The target is a bacterial ABM domain-containing protein, or possibly one domain of it: MYGLIGRMLSVDGQRDALLDLLLEGTGEMPGCVSYIVARDPKDPNGIWITEVWETQAHHMASLKLPAVQTTIAKARPIIAGFAERFETEPVLRS

The starting binder is a nanobody (VHH): QVQLVESGGGLVQAEGSLRLSCLVSGDDLNYYDAGWYRQAPGKQREFVARILLAGKIEYADSVRGRFTISKDNSKKTLYLQMGSLQPEDTAVYYCRLDGLLDYWGQGTQVTVSS

Computed backbone of the complex, before any changes:
Amino acid sequence: MYGLIGRMLSVDGQRDALLDLLLEGTGEMPGCVSYIVARDPKDPNGIWITEVWETQAHHMASLKLPAVQTTIAKARPIIAGFAERFETEPVLRS
Amino acid sequence: QVQLVESGGGLVQAEGSLRLSCLVSGDDLNYYDAGWYRQAPGKQREFVARILLAGKIEYADSVRGRFTISKDNSKKTLYLQMGSLQPEDTAVYYCRLDGLLDYWGQGTQVTVSS
């Protein structure tokens, strides 16, 4: 299992638009076990993204999927930065 | 494939200056937060400076006022201008791009002698 916990920053006033794009474009990704987006309650521009993948290679391949590429292109103008990134080894309930 | 190549390191006397460069190939520098980190022998890698994707600049307190980060998108290059260097600035300096994936350079040695 391969995990990522990250915090993405939106441009001022665009957090909900960015959330909508992320949810629209990540619905069917091979090898994705879990993909959860959340508002950061301490930062009106902050989004936490918690990802679990079968392998790191599945995560890397997902960035090349046409739907994901379309989402990335729409999101880029309203992303202000990538604040935190943590790689994890998820342990799932048996 | 994304590659980061640092240059401009070397030996310099205290109070001296150096300019580090990081040449980026394989993707658009504007898609990333771009920054510099450093690691002294026996210590953990520490943040030095970064430019967020939207242009906000952040510095570690230890370098604020002495170091200036900048980038030139047409040359695909990230810079670190280091002034008023002290022996405690001695470290390997790493370029980093942080975006949907993150990438690190192999580092360039900076040595500040007294």
């Amino acid at each position: 299992m391969y995990g990522l916990i990250g915090r993405m920053l939106s441009v001022d006033g665009q957090r909900d638009a960015l959330l909508d794009l992320l949810l629209e474009g990540t619905g069917e990704m091979p090898g994705c076990v879990s993909y959860i987006v959340a508002r950061d309650p301490k930062d009106p521009n902050g989004i936490w993204i918690t990802e679990v993948w079968e392998t790191q290679a599945h995560h890397m391949a997902s960035l090349k999927l046409p739907a994901v590429q379309t989402t990335i292109a729409k999101a880029r103008p309203i992303i202000a930065g990538f604040a935190e990134r943590f790689e994890t080894e998820p342990v799932l309930r048996s | 494939q994304v590659q980061l190549v640092e240059s401009g390191g070397g030996l310099v006397q205290a109070e001296g200056s150096l300019r580090l460069s990081c040449l980026v190939s394989g993707d658009d520098l504007n898609y990333y937060d771009a920054g510099w980190y450093r690691q002294a022998p026996g210590k953990q890698r520490e943040f030095v400076a970064r430019i967020l994707l939207a242009g906000k600049i952040e510095y570690a307190d230890s370098v604020r006022g002495r170091f200036t980060i900048s980038k030139d998108n047409s040359k695909k290059t990230l810079y670190l201008q280091m002034g008023s260097l002290q022996p405690e600035d001695t470290a390997v300096y790493y370029c980093r791009l942080d975006g949907l994936l993150d990438y690190w350079g192999q580092g360039t040695q900076v040595t500040v002698s007294s």

Residues are numbered sequentially along each chain, not by an antibody scheme. All structures and outcomes here are model predictions, and experiments might show something different.

The site centers on the target's loop from Ile79 to Ala83, flanked by helices bearing Leu63, Ile72 and Arg76 and a strand bearing Arg85. The binder's CDR1 rests Tyr31 on Arg76 and hydrogen-bonds Asp33 to the backbone of Phe82. In CDR2, Leu53 and Ala54 make backbone hydrogen bonds with the target's Ala80. In CDR3, Leu100 and Leu101 meet the helical surface, while Arg96, Asp98, Gly99 and Asp102 gather near the target's Arg85. Each candidate is built on, and compared with, the working design, meaning the best one so far.

With L53V, predicted affinity increases. The CDR2 leucine lay against the target's Ile79, whereas valine keeps the backbone hydrogen bond to Ala80 and settles against Ala80, Gly81 and Phe82. The shorter nonpolar side chain may fit this loop more closely. Val53 enters the working design.

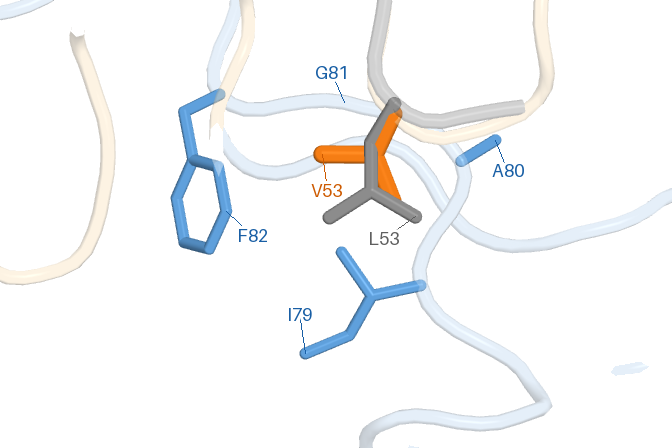
L53V beside the target's Ile79, Ala80, Gly81 and Phe82, with the old side chain gray, the new one orange and target residues blue. Dashes in these pictures mark polar contacts in a single prediction; only those that persist from model to model count as bonds in the text.

Y31A brings a predicted loss. The tyrosine in CDR1 leaned on the target's Arg76, but alanine only grazes Arg76 and Phe82. An aromatic ring offers a broad face to arginine's long side chain, which a methyl group probably cannot replace. Tyr31 stays.

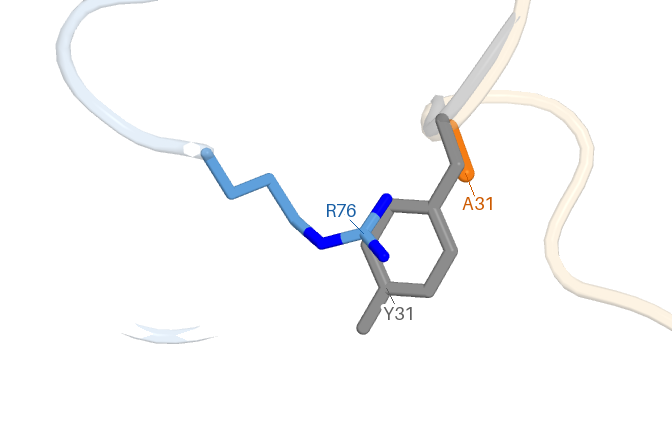
Y31A with the target's Arg76.

For G99N, predicted affinity decreases sharply. Asparagine touches the target's Phe82, but the hydrogen bond from the glycine backbone to Arg85 disappears. Glycine allows backbone shapes and close approaches that other residues do not, and CDR3 may need that freedom here. Gly99 is kept.

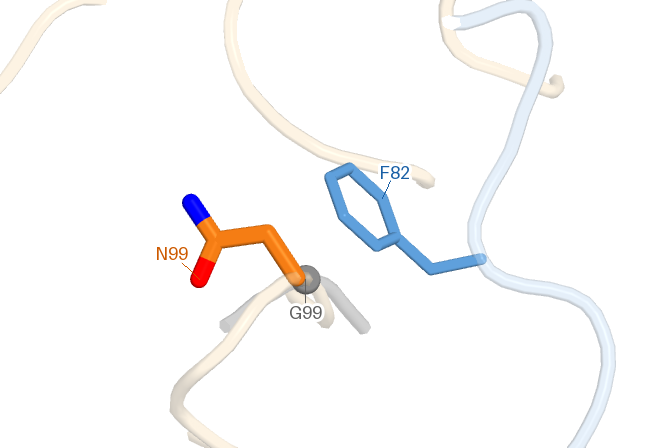
G99N with the target's Phe82.

L100A lowers predicted affinity. Alanine retains the backbone hydrogen bond to the target's Arg85 and the contact with Leu63, but no longer reaches Ile72 or Phe82. Shortening this CDR3 side chain likely leaves a hydrophobic space unfilled, and the substitution is dropped.

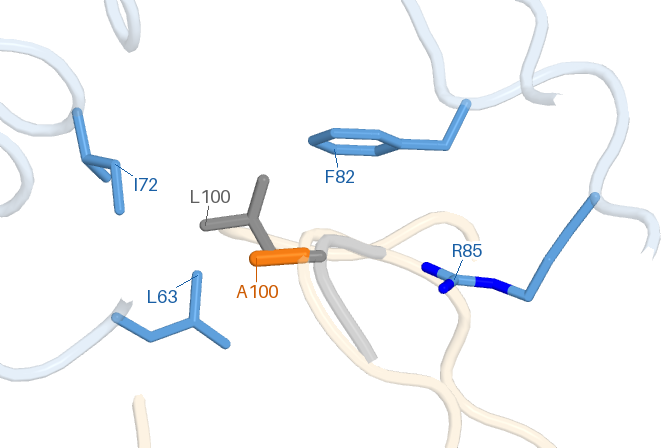
L100A among the target's Leu63, Ile72, Phe82 and Arg85.

Y31W+L52D gives a large predicted loss. The binder's Tyr31 had rested on Arg76, and Leu52 in CDR2 had brushed the target's Leu9 and Ala80. The candidate cannot be placed reliably on the target, so its contacts offer no explanation. The bulkier ring, the charge near nonpolar residues, or both could be responsible, and neither is kept.

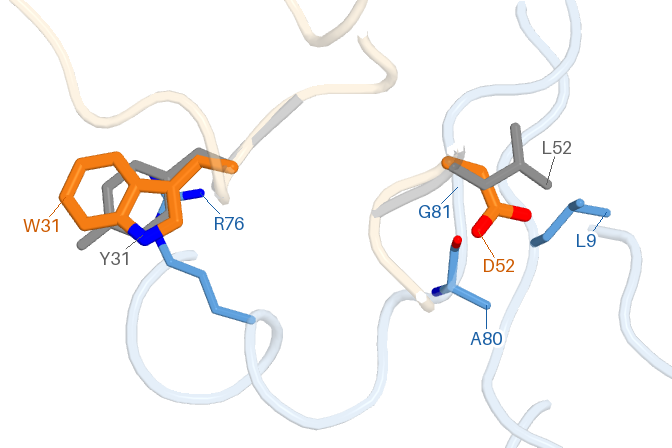
Y31W+L52D laid onto the earlier design's pose, near the target's Leu9, Arg76, Ala80 and Gly81.

L100W yields a predicted gain. Tryptophan preserves leucine's contacts with the target's Leu63, Ile72 and Phe82, along with the backbone hydrogen bond to Arg85, and extends to Met8, Leu22 and Ile79. Together with the alanine result, this suggests a hydrophobic pocket that leucine only partly filled. Trp100 joins the working design.

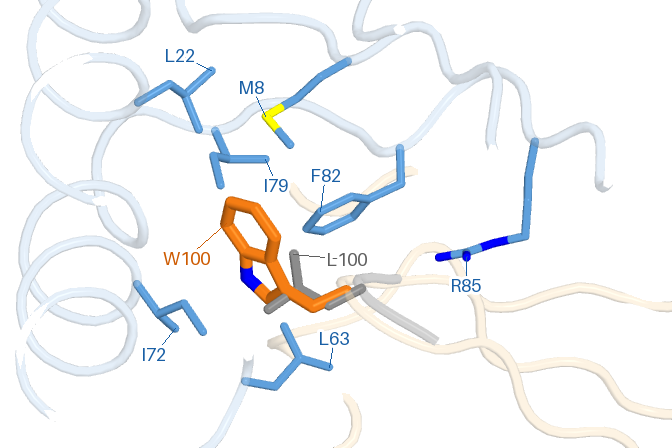
L100W among the target's Met8, Leu22, Leu63, Ile72, Ile79, Phe82 and Arg85.

With L52V+L101F, predicted affinity falls steeply. Position 52 remains at the fringe of the interface, while Phe101 spreads from the target's Leu63 onto His59 and Met60. Elsewhere, the binder's Arg50 loses a hydrogen bond to the Ala83 backbone, and Asp98 loses its salt bridge with Arg85. The added packing may come at the expense of these polar contacts, though neither substitution can be blamed alone. Both leucines stay.

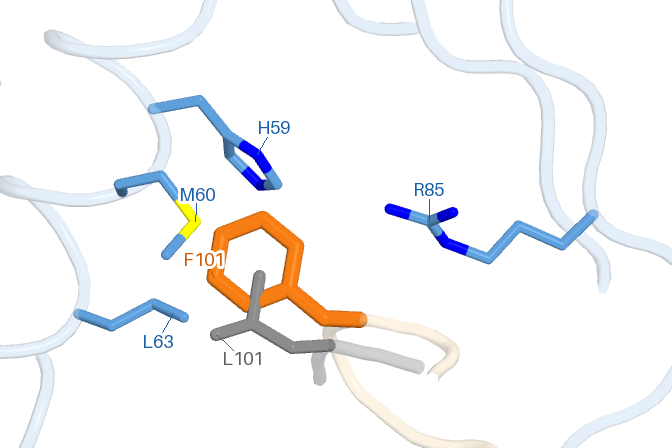
L101F with the target's His59, Met60, Leu63 and Arg85.

The pair D33N+G99V produces a large predicted loss. The binder's Asp33 had lain against Gly81 and Phe82, hydrogen-bonding to the latter's backbone, and Gly99 had bonded to Arg85. No dependable pose emerges for the candidate. The result fits the earlier cost of replacing Gly99, but removing the charge at position 33 may also matter. Both are discarded.

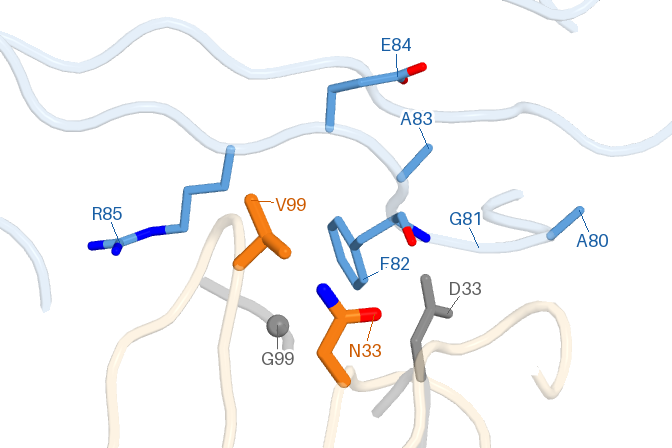
D33N+G99V with the target's stretch from Ala80 to Arg85.

Predicted affinity decreases greatly with W100Y+L101W. Tyrosine still reaches the target's Met8, Ile72, Ile79 and Phe82, but gives up Leu22 and Leu63. Tryptophan at 101 also leaves Leu63, moving to His59 and Met60. A less completely filled pocket, an oversized neighbor, or both could explain the loss. Trp100 and Leu101 remain.

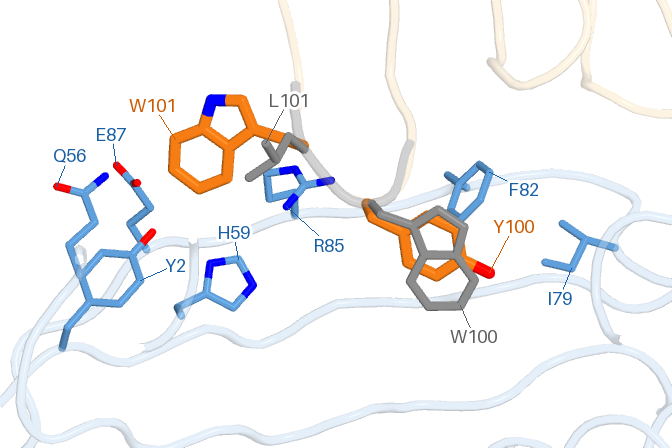
W100Y+L101W with the target's Tyr2, Gln56, His59, Ile79, Phe82, Arg85 and Glu87.

K56R leaves predicted affinity about the same. The CDR2 lysine had no lasting contact with the target, and arginine merely skims Leu9. Exchanging one positive residue for another at the rim seems to matter little, so Lys56 stays.

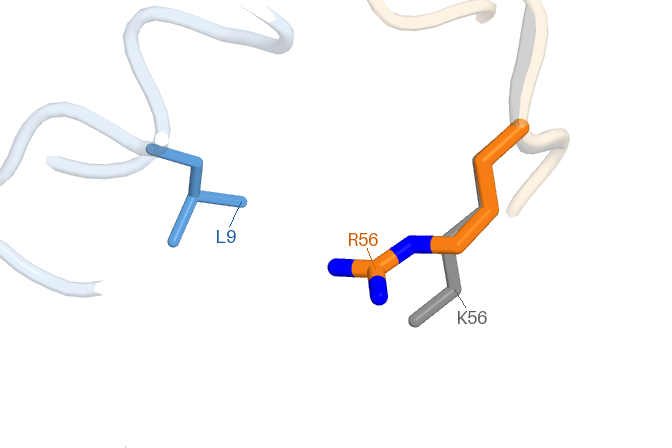
K56R near the target's Leu9.

With A54G+D98L, predicted affinity increases. Gly54 keeps the backbone hydrogen bond to the target's Ala80, without alanine's packing. Leu98 trades the salt bridge with Arg85 for contact along Phe82, Ala83, Glu84 and Arg85. Around them, the binder's Asp33 gains a hydrogen bond to the Ala83 backbone, Val53 picks up Ile79, and Arg96 no longer sits near the like-charged Arg85. The backbone bonds from Val53 to Ala80 and from Gly99 to Arg85 are lost.

An exposed salt bridge competes with water and can be worth less than good packing, which may apply here, although this candidate cannot separate the two substitutions. Both enter the working design.

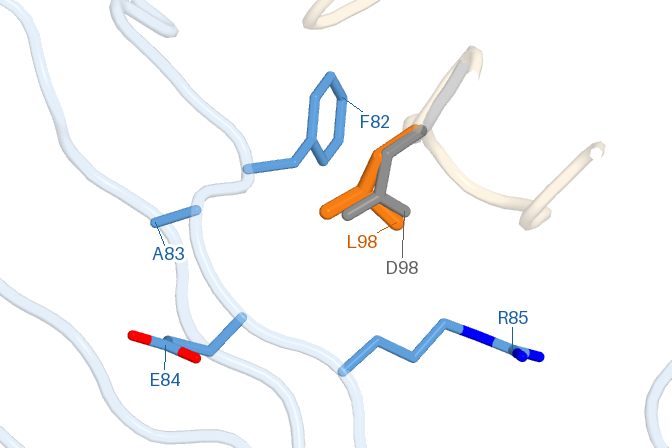
D98L along the target's Phe82, Ala83, Glu84 and Arg85.

G99H results in a predicted loss. Glycine now only brushes the target's Phe82, and histidine presses against it, but the neighboring Leu98 loses contact with Ala83. Glycine is thus preferred even without its hydrogen bond, perhaps because a side chain here disturbs how CDR3 sits. It is retained.

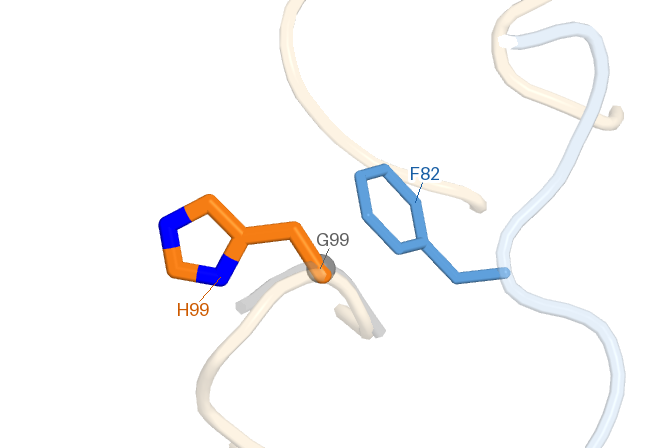
G99H with the target's Phe82.

For L98R+D102R, predicted affinity decreases. Arg98 hydrogen-bonds to the target's Phe82 backbone but packs only against that residue. Arg102 bonds to the Ala83 backbone, yet puts a positive charge beside Arg85, where aspartate had rested. The binder's Asp33 and Arg50 lose their bonds to Ala83, and Trp100 loses Leu63. Repulsion and displaced contacts plausibly outweigh the new bonds, and the pair is dropped.

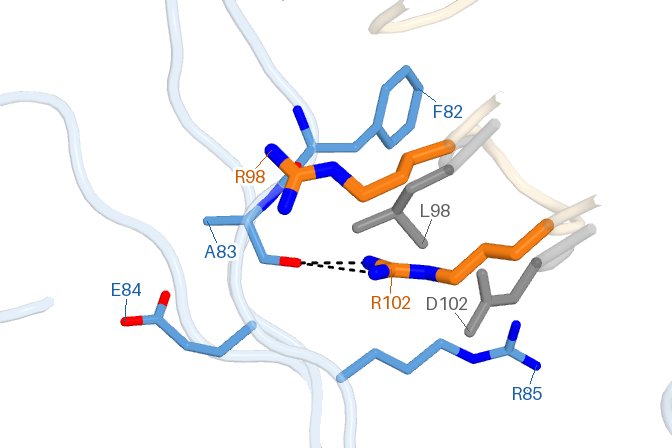
L98R+D102R with the target's Phe82, Ala83, Glu84 and Arg85.

D33E causes a large predicted loss. Aspartate hydrogen-bonded to the target's backbone at Phe82 and Ala83, whereas glutamate scarcely contacts Phe82. The binder's Val53 also comes away from Ile79 and Ala80, and Leu98 from Ala83. Since the charge is unchanged, length is the likely problem: an extra methylene can put the carboxylate out of register with the backbone. Asp33 stays.

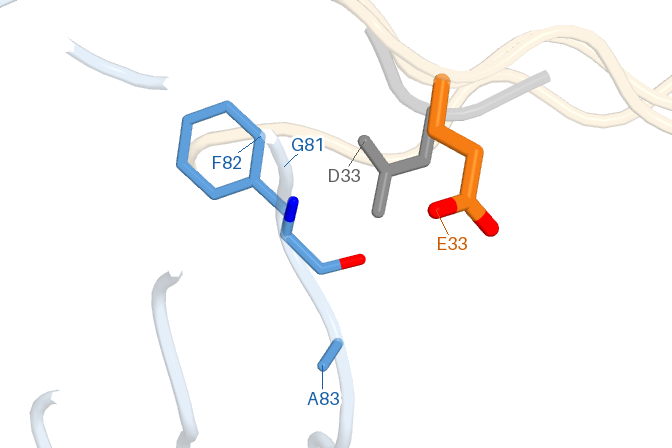
D33E with the target's Gly81, Phe82 and Ala83.

D33Y+D102P lowers predicted affinity sharply. Tyr33 lies along the target's Ala83, Glu84 and Arg85 without aspartate's hydrogen bonds, and Pro102 loses touch with Arg85. The whole pose shifts: the binder's Asp27 forms a salt bridge with Arg76, and Tyr31 meets Ile79 and bonds to the Phe82 backbone. However, Arg50 lets go of Ala83, and Val53 of Ile79 and Ala80. The new contacts apparently fail to make up for the old, and neither substitution is kept.

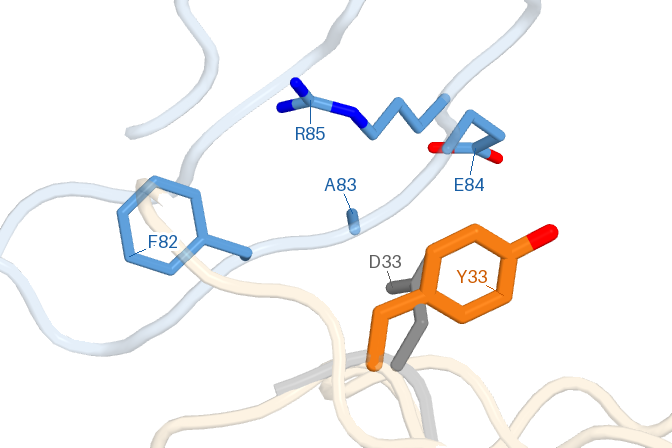
D33Y with the target's Phe82, Ala83, Glu84 and Arg85, the old binder laid onto the new pose.

With L98W, predicted affinity is essentially unchanged. Tryptophan keeps the packing against the target's Phe82 and Arg85, gives up that against Ala83 and Glu84, and hydrogen-bonds to the Ala83 backbone. The binder's Asp102 gains a salt bridge with Arg85. These exchanges seem to balance, and Leu98 remains.

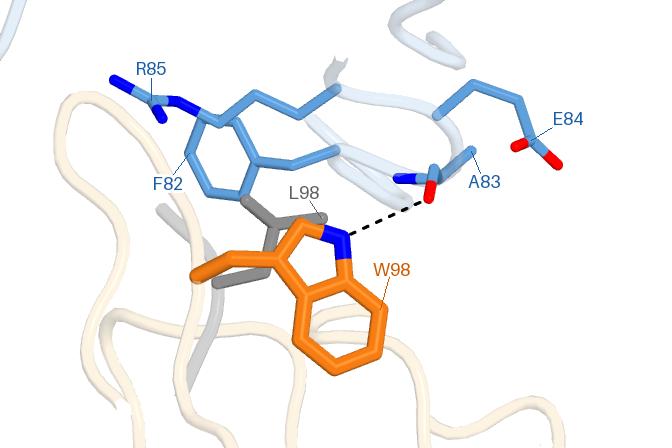
L98W with the target's Phe82, Ala83, Glu84 and Arg85.

V53I makes little difference to predicted affinity. Isoleucine adds the target's Gly81 and Phe82 to valine's contacts with Ile79 and Ala80, and restores the backbone bond to Ala80. The contacts do not explain why this brings no gain. Val53 stays.

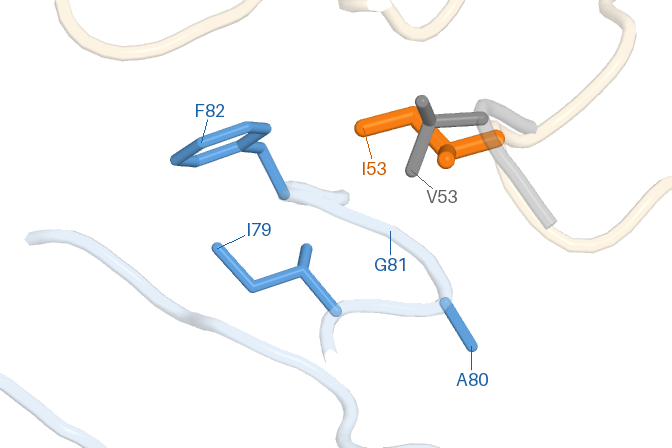
V53I with the target's Ile79, Ala80, Gly81 and Phe82.

V53I+G54A also holds predicted affinity about level. Ile53 moves from valine's contacts to the target's Gly81 and Phe82, Ala54 packs against Ala80, and both bond to the Ala80 backbone. Beside isoleucine, then, glycine and alanine seem interchangeable, suggesting that the earlier paired gain owed more to D98L. The working design is unchanged.

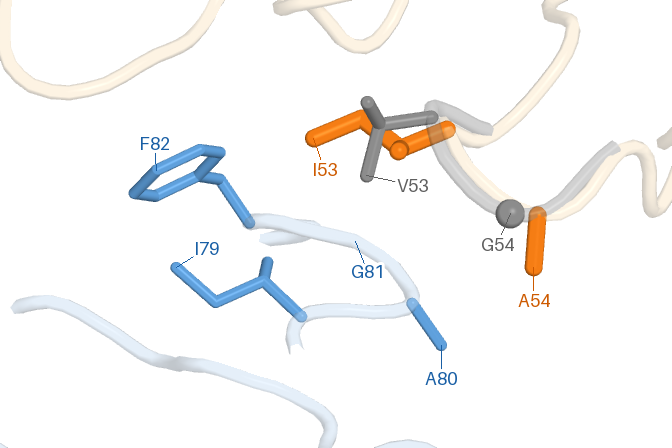
V53I+G54A with the target's Ile79, Ala80, Gly81 and Phe82.

V53S+G54Y gives a large predicted loss. Serine replaces valine's nonpolar packing with hydrogen bonds to the target's backbone at Ala80 and Gly81. Tyr54 keeps its backbone bond and rests on Ala80, while the binder's Trp100 loses Leu63. Lost hydrophobic contact, added bulk, or both may be the cause, and the pair is discarded.

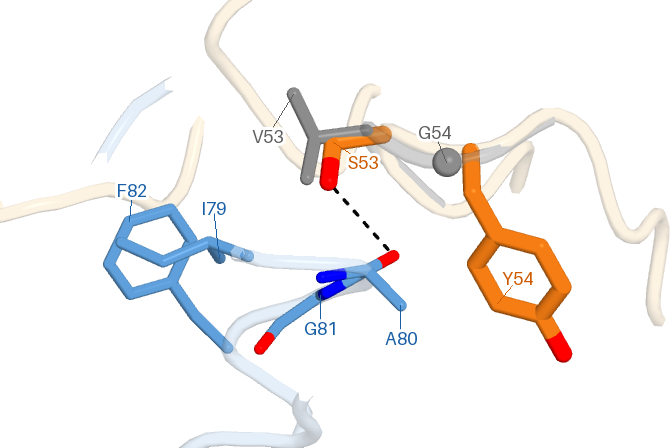
V53S+G54Y with the target's Ile79, Ala80, Gly81 and Phe82.

The best design overall carries L53V+A54G+D98L+L100W. Its interface is modelled with confidence, and it shows a large predicted gain over the starting nanobody.

Its sequence is: QVQLVESGGGLVQAEGSLRLSCLVSGDDLNYYDAGWYRQAPGKQREFVARILVGGKIEYADSVRGRFTISKDNSKKTLYLQMGSLQPEDTAVYYCRLLGWLDYWGQGTQVTVSS

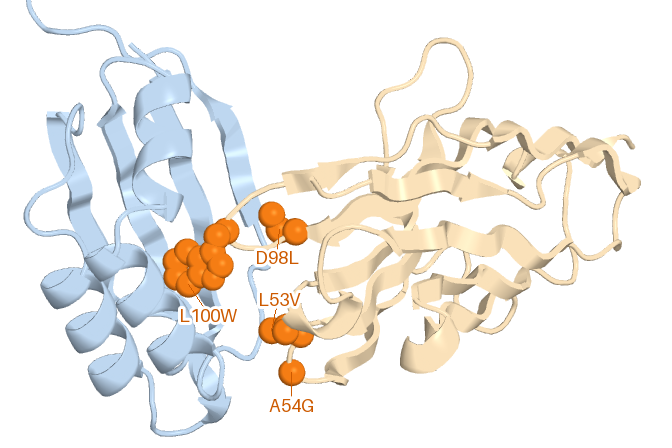
The final complex, with the target pale blue, the binder pale orange and the side chains that differ from the start as orange spheres.

Against this target, the predictions favor a binder that fills the hydrophobic pocket and closely follows the neighboring loop. Position 100 does best with tryptophan, which reaches the target's Met8, Leu22, Leu63, Ile72, Ile79 and Phe82. Position 33 needs aspartate's short reach to the backbone of Phe82 and Ala83, supported by the binder's Arg50. Position 53 suits valine or isoleucine against the loop, with glycine or alanine at 54 bonding to Ala80. Leucine or tryptophan serves at 98 along the stretch leading to Arg85, as does tyrosine at 31 against Arg76.

The predictions argue against replacing Gly99, lengthening Asp33, or trimming position 31 or 100 to alanine. With less certainty, because these changes came in pairs, they also disfavor aromatic bulk at 54 or 101, a polar residue at 53, a negative charge at 52, and added positive charge near the target's Arg85.